Antibody substitutions against a nuclear transport factor 2 family protein

The target was a nuclear transport factor 2 family protein from Gammaproteobacteria: MTSNNALIESFKCGYQDLLKTDCSQLDLFYAQDLLFKDPIHEIRGLVALEDYLINLSSELQECRFEYLDQLISDQAAYIKWVMHFRHPKLGSKLIDVRGVSHLKWTDKIDFHEDFYDMGAMLYEQVPLIGSVTQWLKQRLAN

The starting binder was an antibody Fv, its residues marked HC (heavy) or LC (light) to distinguish them from the target's, with each chain numbered sequentially: VH: QVQLVQSGAEVKKPGSSVKVSCKVSGGTFNRRYTNWVRQAPGQGLEWMGRIIARFGIINYAQKFQGRVTITADESTSTAYMELSSLRSEDTAVYYCARSWGIAGLDIWGQGTMVTVSS VL: DIQMTQSPSSLSASVGDRVTITCQASQDIYDYLNWYQHKPGKAPNLLISDADTLQTGVPSRFSGSGSGTHFTFTISSLQPEDIATYYCQHQVTGSSATFGQGTKLEIK

Predicted starting complex, target first:
Amino acid sequence: MTSNNALIESFKCGYQDLLKTDCSQLDLFYAQDLLFKDPIHEIRGLVALEDYLINLSSELQECRFEYLDQLISDQAAYIKWVMHFRHPKLGSKLIDVRGVSHLKWTDKIDFHEDFYDMGAMLYEQVPLIGSVTQWLKQRLAN
Amino acid sequence: QVQLVQSGAEVKKPGSSVKVSCKVSGGTFNRRYTNWVRQAPGQGLEWMGRIIARFGIINYAQKFQGRVTITADESTSTAYMELSSLRSEDTAVYYCARSWGIAGLDIWGQGTMVTVSS
Amino acid sequence: DIQMTQSPSSLSASVGDRVTITCQASQDIYDYLNWYQHKPGKAPNLLISDADTLQTGVPSRFSGSGSGTHFTFTISSLQPEDIATYYCQHQVTGSSATFGQGTKLEIK
Repeated sequence: MTSNNALIESFKCGYQDLLKTDCSQLDLFYAQDLLFKDPIHEIRGLVALEDYLINLSSELQECRFEYLDQLISDQAAYIKWVMHFRHPKLGSKLIDVRGVSHLKWTDKIDFHEDFYDMGAMLYEQVPLIGSVTQWLKQRLAN
Repeated sequence: QVQLVQSGAEVKKPGSSVKVSCKVSGGTFNRRYTNWVRQAPGQGLEWMGRIIARFGIINYAQKFQGRVTITADESTSTAYMELSSLRSEDTAVYYCARSWGIAGLDIWGQGTMVTVSS
Repeated sequence: DIQMTQSPSSLSASVGDRVTITCQASQDIYDYLNWYQHKPGKAPNLLISDADTLQTGVPSRFSGSGSGTHFTFTISSLQPEDIATYYCQHQVTGSSATFGQGTKLEIK
């Protein structure tokens, strides 16, 4: 296993179940000065990311990643996944969200950007807006 | 090493309130859950609630909702549990305990005996 | 709140016996279940996290298994110091936590 493959496997193992993520182990694969991005956040630094993940996971009943595919190069990777999560404010039902993580590193991961279906994750979880979003998705899919 | 040190035993009258403290030393306080668990004589363990001070997130057991108030002071690394409208059946040992994520309660305070009698 | 039901409520066994305690959850909790040992006069002690993860310093005779709604705790060879009450506990970060009613273990 190359050092790049070992880094990515460490990342995937650490995130396989977000509720099992130990914030004291994030520096095993993240640089202290990393930049994390997703559709609605930009987070600078490992301490801030730890805060974000603790806060996110503190409201979830389940959050697991099913890893589907990956492409690894010398200094970057793309990892395709499905996130399975459950939130009490969303009726405690299992929600599937497809996404991709774009990772970059020099030694440890110093850039992490997530791309995911915001409709499934965010808009459909907001009362009123979620109902409109699902209605629109059904009209567009048909 | 991480230690949780609780306030001392208390004797209270029915209808009053009790506030138990839990000071965390030797480790992270504000980014970990502090849980409250009690055991009445001859009874099992009962989870009462928890707080994560950094984010102000509090969860209460349904049984205690409305009677228990859990708070934290980040500057002193101390969590508090206040139980109001005390009854004799609230006589118990009250514990604080630390957790993170879905991991179990790994570090416990020494326990605080609260006796409710007339 | 999720209900946790332990079986049996009490148990007598001899030193060297294999002891099994079960825990049922009222709904699917995956492997988010913990096991504790509680001796009189002491704080409870976490033995197993995540259904099957043995905690540091806990003897290897203790084990756990299961997922979903049915979980098992086993002592492979009972020792005198294992006299205690044992609890299962569901803990999920976005919800409440619940202990089972406990299983009191005694030596014959």

Every structure and binding verdict here came from prediction rather than measurement.

The first candidate had isoleucine in place of LC Tyr32 and tyrosine in place of LC Ser95. The original tyrosine had hydrogen-bonded to target Asp17 and packed against Asp17, Leu19, Lys20 and Glu62; the serine had grazed Gln61. Benchmarked against the starting design, the initial reference, this variant ranked far lower for predicted binding. No reliable pose emerged. Losing the well-connected ring was a plausible cause, though neither change was isolated.

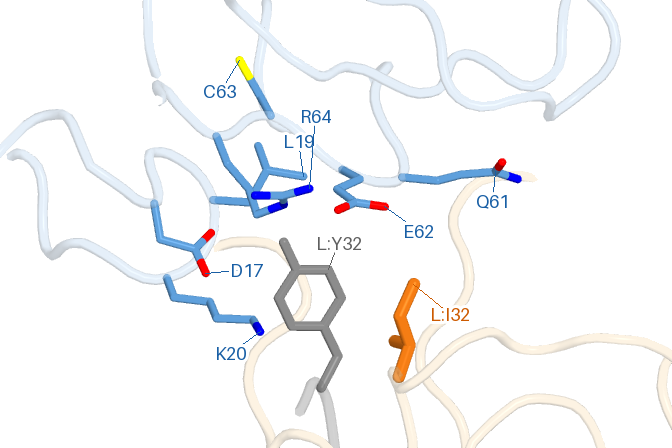
Isoleucine in place of LC Tyr32 near Asp17, Leu19, Lys20 and Glu62, with the old side chain gray, the new one orange and target residues blue. Dashes in these pictures mark polar contacts in a single prediction; only those that persist from model to model count as bonds in the text.

Next came lysine in place of HC Trp100 and tyrosine in place of LC Thr93. The tryptophan had rested on Lys20, Thr21 and Asp22, while the threonine had hydrogen-bonded to the backbone of Ser57 and Leu60. With these substitutions, predicted affinity fell sharply. The complex could not be modelled confidently, leaving either loss a possible cause.

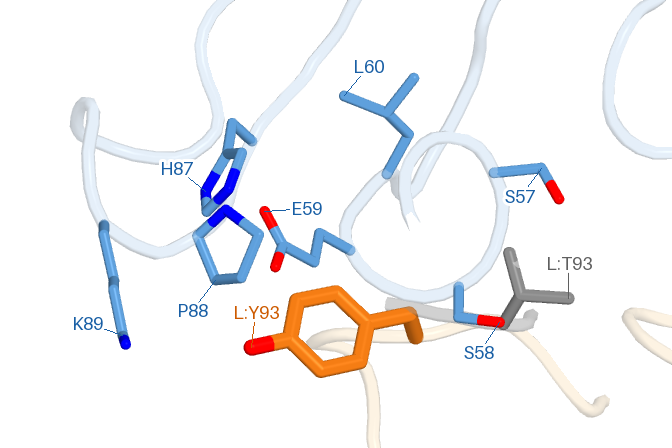
Tyrosine in place of LC Thr93, near Ser57, Ser58 and Leu60.

The third candidate put leucine in place of LC Asp50, which had packed against Lys20, and asparagine in place of the backbone-binding LC Thr93. Its interface was predicted to bind better, and it became the reference. Leucine still lay against Lys20. Asparagine kept the threonine's hydrogen bonds, added one to the Ser58 backbone and bonded to Gln61 through its own backbone. This richer network probably helped, although leucine may also have suited the lysine's hydrocarbon stem.

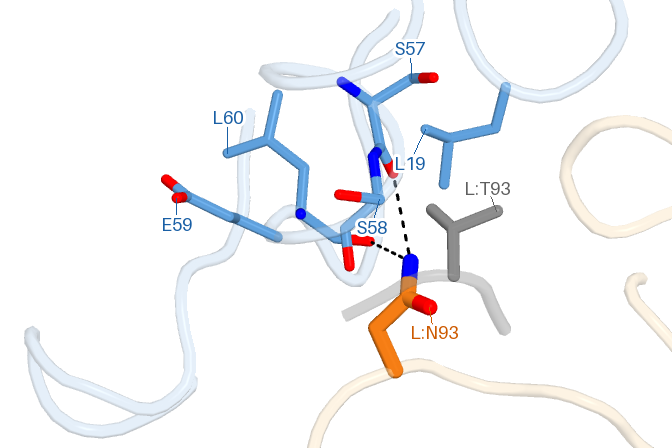
Asparagine in place of LC Thr93, near Ser57, Ser58 and Leu60.

Tyrosine was then tried in place of HC Arg32, which had formed a salt bridge with Asp22. Engineered into the reference, it roughly preserved predicted binding and was not kept. The tyrosine found no stable partner, while HC Trp100 shifted its packing to Cys23 and Ile54 and bonded to the Thr21 backbone. Gains and losses may have cancelled.

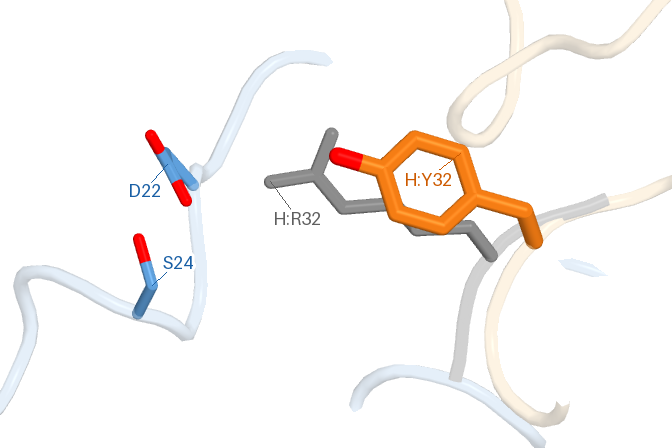
Tyrosine in place of HC Arg32, near Asp22 and Ser24.

Another candidate had lysine in place of HC Ile57, which had only brushed Asn55 and Ser58. It ranked above the reference for predicted binding and was carried forward. Lysine hydrogen-bonded to both residues and formed a salt bridge with Glu59. A long, positive side chain apparently suited this polar, acidic stretch of helix.

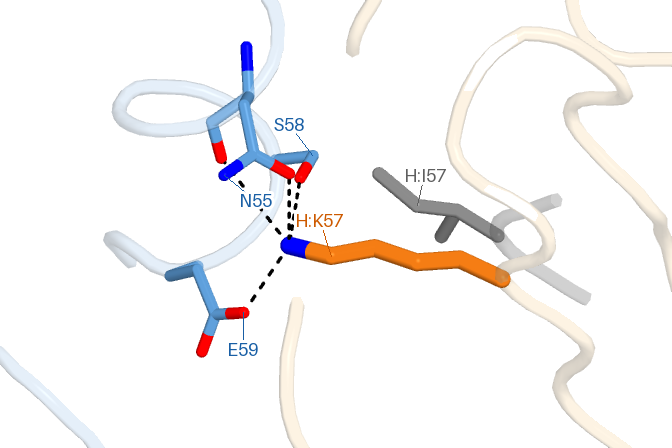
Lysine in place of HC Ile57, near Asn55, Ser58 and Glu59.

Proline followed in place of LC Asp31, which had paired with Lys20 while lying near the like-charged Asp17. With proline, predicted affinity dropped steeply. It scarcely reached Lys20, and neighbouring LC Tyr32 lost its packing on Lys20 and Glu62. The missing salt bridge, perhaps with a distorted loop, seemed to outweigh any relief from repulsion.

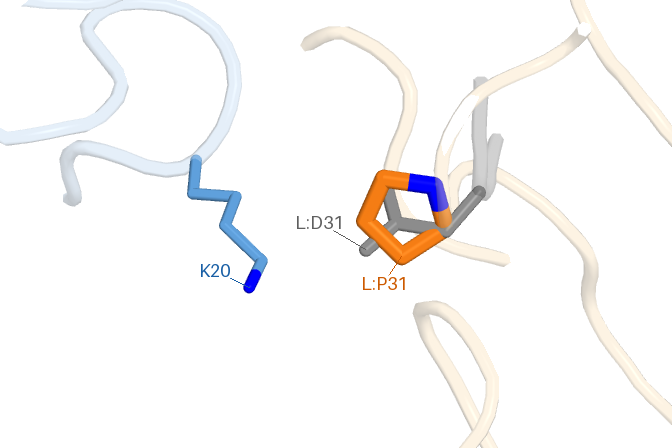
Proline in place of LC Asp31, near Lys20.

The seventh candidate had tyrosine in place of HC Arg31. Arginine had formed salt bridges with Glu50 and Asp51, bonded to the Val47 backbone and leaned on Ile54. This interface was predicted to bind far worse. Tyrosine retained Ile54 and hydrogen-bonded to Asp51, but a neutral ring presumably could not replace the charge pairing.

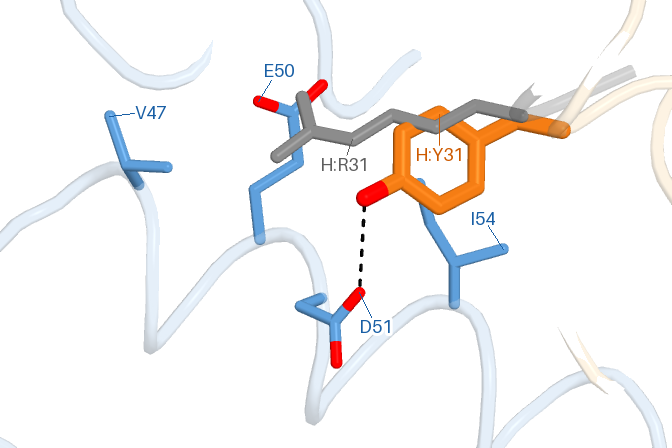
Tyrosine in place of HC Arg31, near Val47, Glu50, Asp51 and Ile54.

Serine in place of HC Ile52 came with phenylalanine in place of LC Tyr32. The isoleucine had skimmed Ile54, and the tyrosine had bonded to Asp17 amid its packing contacts. Built into the reference, the pair greatly loosened predicted binding and yielded no dependable pose. Phenylalanine lacks tyrosine's hydroxyl, which may have mattered, but serine could have shared the blame.

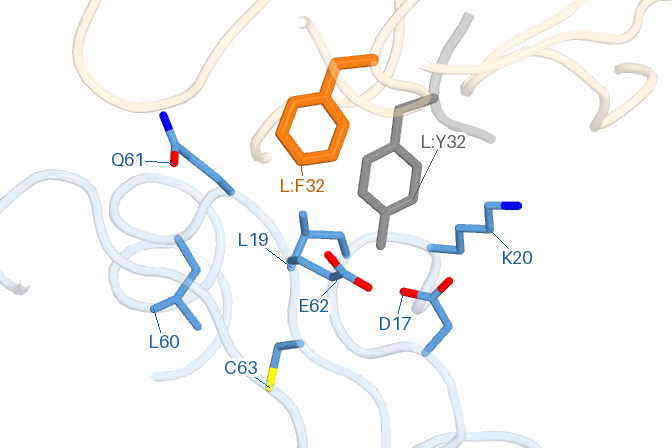
Phenylalanine in place of LC Tyr32, near Asp17, Leu19, Lys20 and Glu62.

Next was tryptophan in place of HC Arg31, the partner of Glu50 and Asp51. Against the reference, it ranked far lower for predicted binding. Its placement was uncertain, but the result, like tyrosine's, suggested that this acidic patch needed a positive charge.

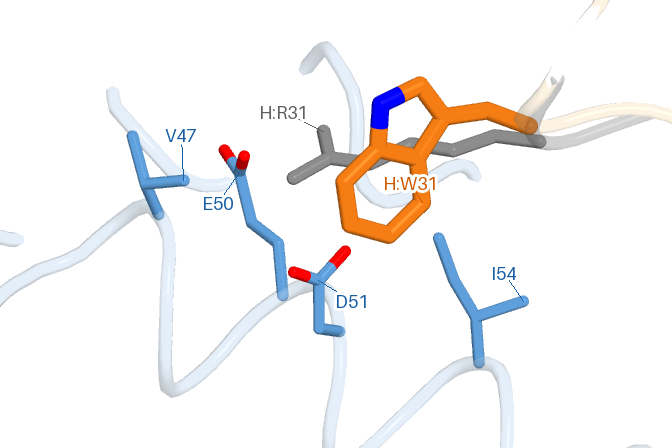
Tryptophan in place of HC Arg31, laid onto the earlier design's pose near Val47, Glu50, Asp51 and Ile54.

The tenth candidate combined serine in place of HC Tyr33, which had grazed Ser58, with isoleucine in place of HC Arg54, which had formed a salt bridge with Asp51. Predicted affinity fell. Serine made no lasting contact, isoleucine hardly met Asp51, and a bridge between LC Asp28 and target Arg86 disappeared. Lost charge pairing was a likely contributor.

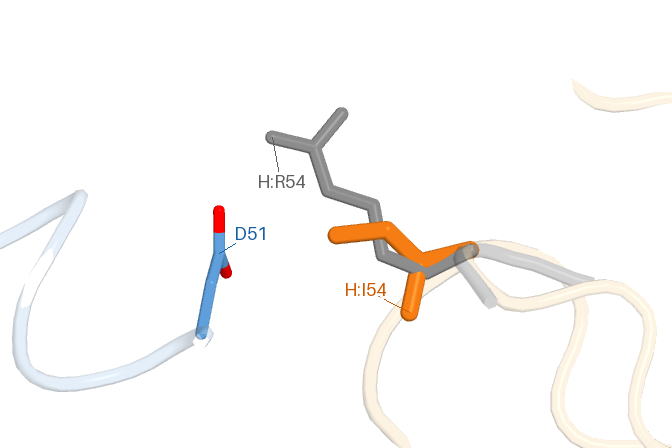
Isoleucine in place of HC Arg54, near Asp51.

Arginine in place of HC Trp100 was paired with methionine in place of LC Tyr32. The tryptophan had covered Thr21 and Asp22, and the tyrosine Asp17, Leu19, Lys20 and Glu62. The modelled interface bound much worse. Arginine reached the backbone of Lys20 and Thr21, but methionine packed only against Gln61, suggesting that vacating the tyrosine's site was costly.

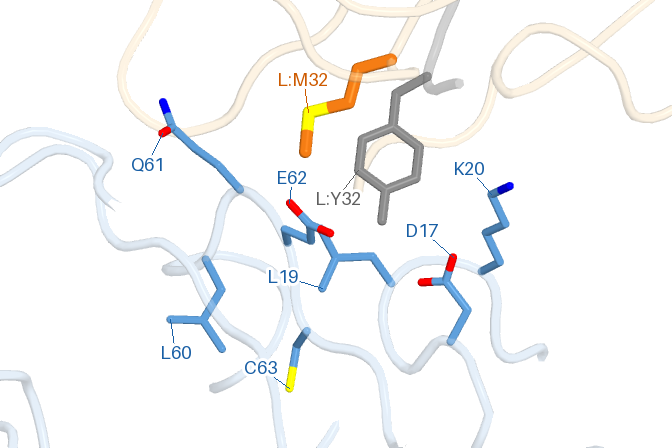
Methionine in place of LC Tyr32, near Asp17, Leu19, Lys20 and Gln61.

Then came glutamine in place of HC Ile102, which had touched Leu19, and isoleucine in place of LC Asn93, which had held the backbone of Ser57, Ser58 and Leu60. Together they loosened predicted binding severely. Glutamine kept the Leu19 contact and added a backbone hydrogen bond, whereas the new isoleucine merely brushed Gln61. The contacts thus pointed toward the lost asparagine.

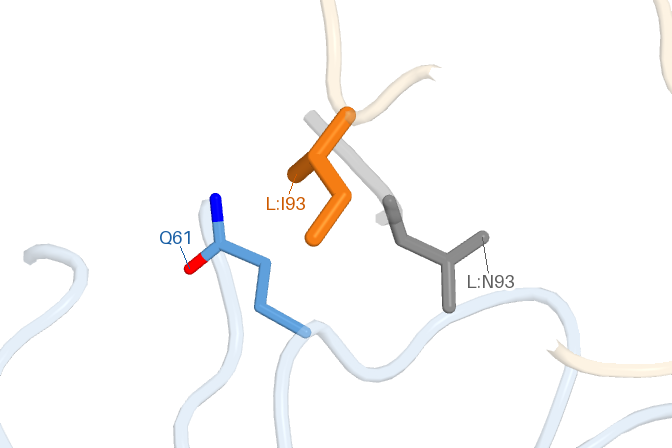
Isoleucine in place of LC Asn93 near Gln61, with the old binder laid onto the new pose.

The thirteenth candidate had tryptophan in place of LC Tyr32 and tyrosine in place of LC Asn93, changing the partners of Asp17 and the backbone around Ser58. It ranked far below the reference for predicted binding. Tryptophan still bonded to Asp17 but lost Leu19; the new tyrosine packed against Leu19, Ser57 and Ser58 without hydrogen bonds. Extra bulk apparently did not compensate.

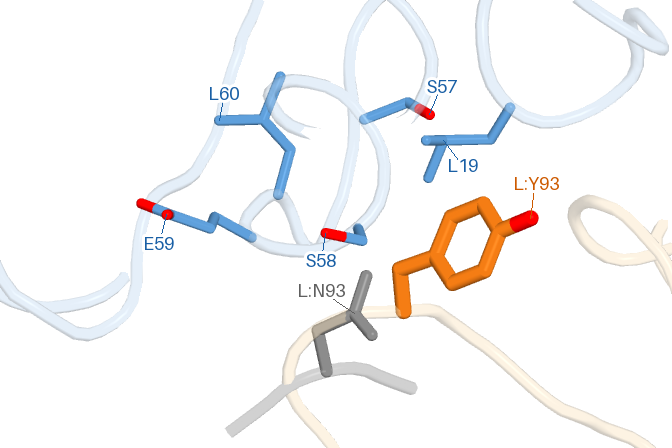
Tyrosine in place of LC Asn93, near Leu19, Ser57, Ser58 and Leu60.

Tyrosine in place of HC Arg32 then returned, in a reference that now carried HC Lys57 and gave this arginine no persistent target contact. Predicted affinity rose, and the candidate became the reference. Tyrosine made no steady contact either, and HC Trp100 lost packing on Thr21 and Asp22, so the contacts did not explain the gain. Unlike before, however, there was no salt bridge to surrender.

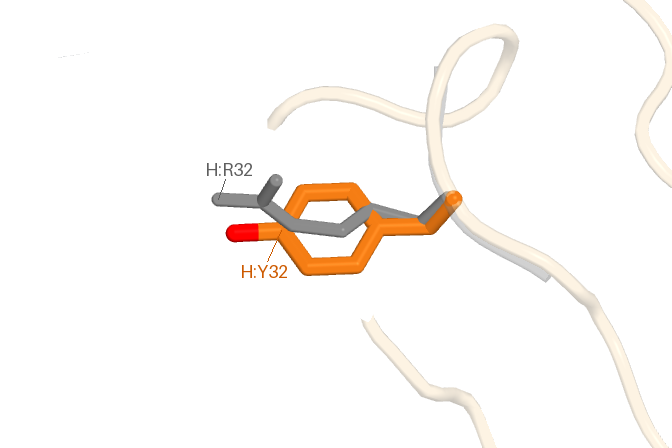
Tyrosine in place of HC Arg32, with no target residue close enough to draw.

Phenylalanine next went in place of both HC Trp100 and LC Gly94. The tryptophan had bonded to the Thr21 backbone and packed against Cys23 and Ile54; the glycine had skimmed Gln61 and Pro88. This interface was predicted to bind far worse, with no trustworthy pose. A lost hydrogen bond or crowding at the former glycine could have been responsible.

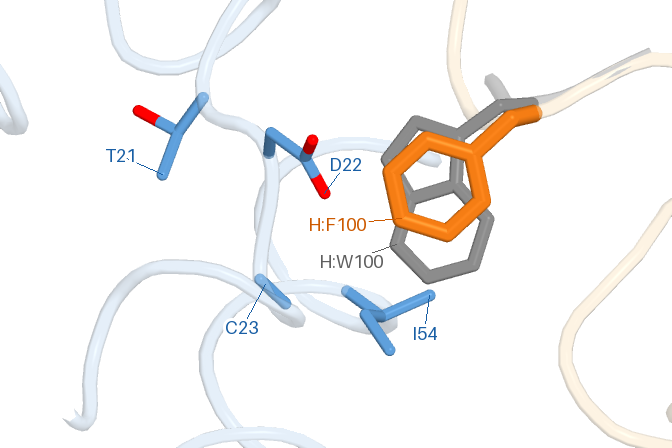
Phenylalanine in place of HC Trp100, laid onto the earlier design's pose near Thr21, Asp22, Cys23 and Ile54.

Isoleucine was also tried alone in place of LC Asn93, then bonded to Gln61 and the backbone of Ser57 and Leu60. Engineered into the reference, it greatly loosened predicted binding. Isoleucine packed against Ser58 and Leu60 but made no hydrogen bonds. This isolated change suggested that the target backbone needed a polar partner.

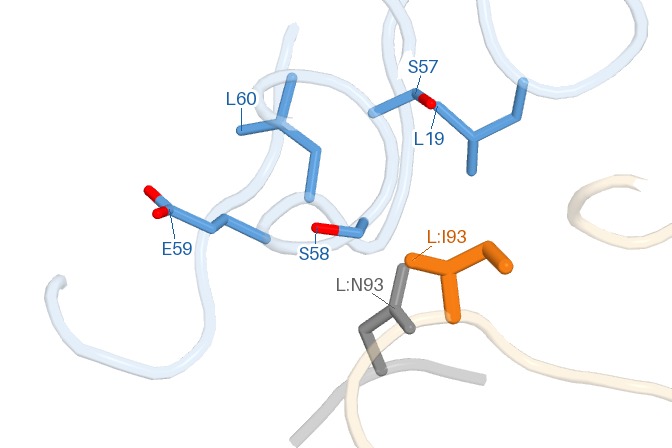
Isoleucine in place of LC Asn93, near Ser57, Ser58 and Leu60.

The seventeenth candidate had leucine in place of HC Ile52, which had grazed Ile54, and alanine in place of HC Ile102, which had rested on Leu19. It ranked above the reference for predicted binding and replaced it. Leucine packed against Ile54, while alanine kept Leu19 and gained a backbone-to-backbone hydrogen bond with it. HC Tyr32 now bonded to Asp22 and Ser24, although HC Trp100 left Thr21, Cys23 and Ile54. The pair may have let the loops settle more snugly.

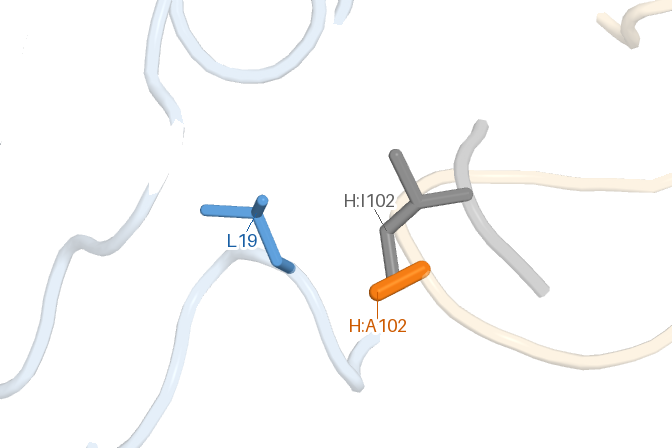
Alanine in place of HC Ile102, near Leu19.

That candidate was the best overall, ranking far above the start for predicted binding. It carried HC Tyr32, HC Leu52, HC Lys57, HC Ala102, LC Leu50 and LC Asn93: VH: QVQLVQSGAEVKKPGSSVKVSCKVSGGTFNRYYTNWVRQAPGQGLEWMGRILARFGKINYAQKFQGRVTITADESTSTAYMELSSLRSEDTAVYYCARSWGAAGLDIWGQGTMVTVSS VL: DIQMTQSPSSLSASVGDRVTITCQASQDIYDYLNWYQHKPGKAPNLLISLADTLQTGVPSRFSGSGSGTHFTFTISSLQPEDIATYYCQHQVNGSSATFGQGTKLEIK

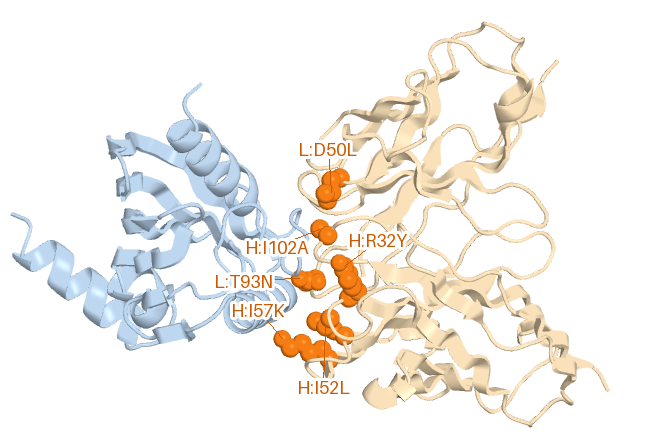
The final complex, with the target pale blue, the binder pale orange and side chains that differ from the start as orange spheres.

The predictions favored positive side chains along the target's acidic helix: HC Arg31 at Glu50 and Asp51, HC Lys57 at Glu59 and probably HC Arg54 at Asp51. Hydrophobic HC Leu52 and HC Phe55 covered Ile54 nearby. They also favored a compact hydrogen-bonding residue, LC Asn93, against the backbone around Ser58, and acidic LC Asp31 beside Lys20. Support for keeping LC Tyr32 and HC Trp100 on the loop from Asp17 to Asp22, and for adding small HC Ala102 and nonpolar LC Leu50, came only from paired substitutions, while the benefit of HC Tyr32 depended on context. The predictions most clearly disfavored aromatic rings in place of HC Arg31, proline in place of LC Asp31, and trading the hydrogen bonds of LC Asn93 for hydrophobic packing.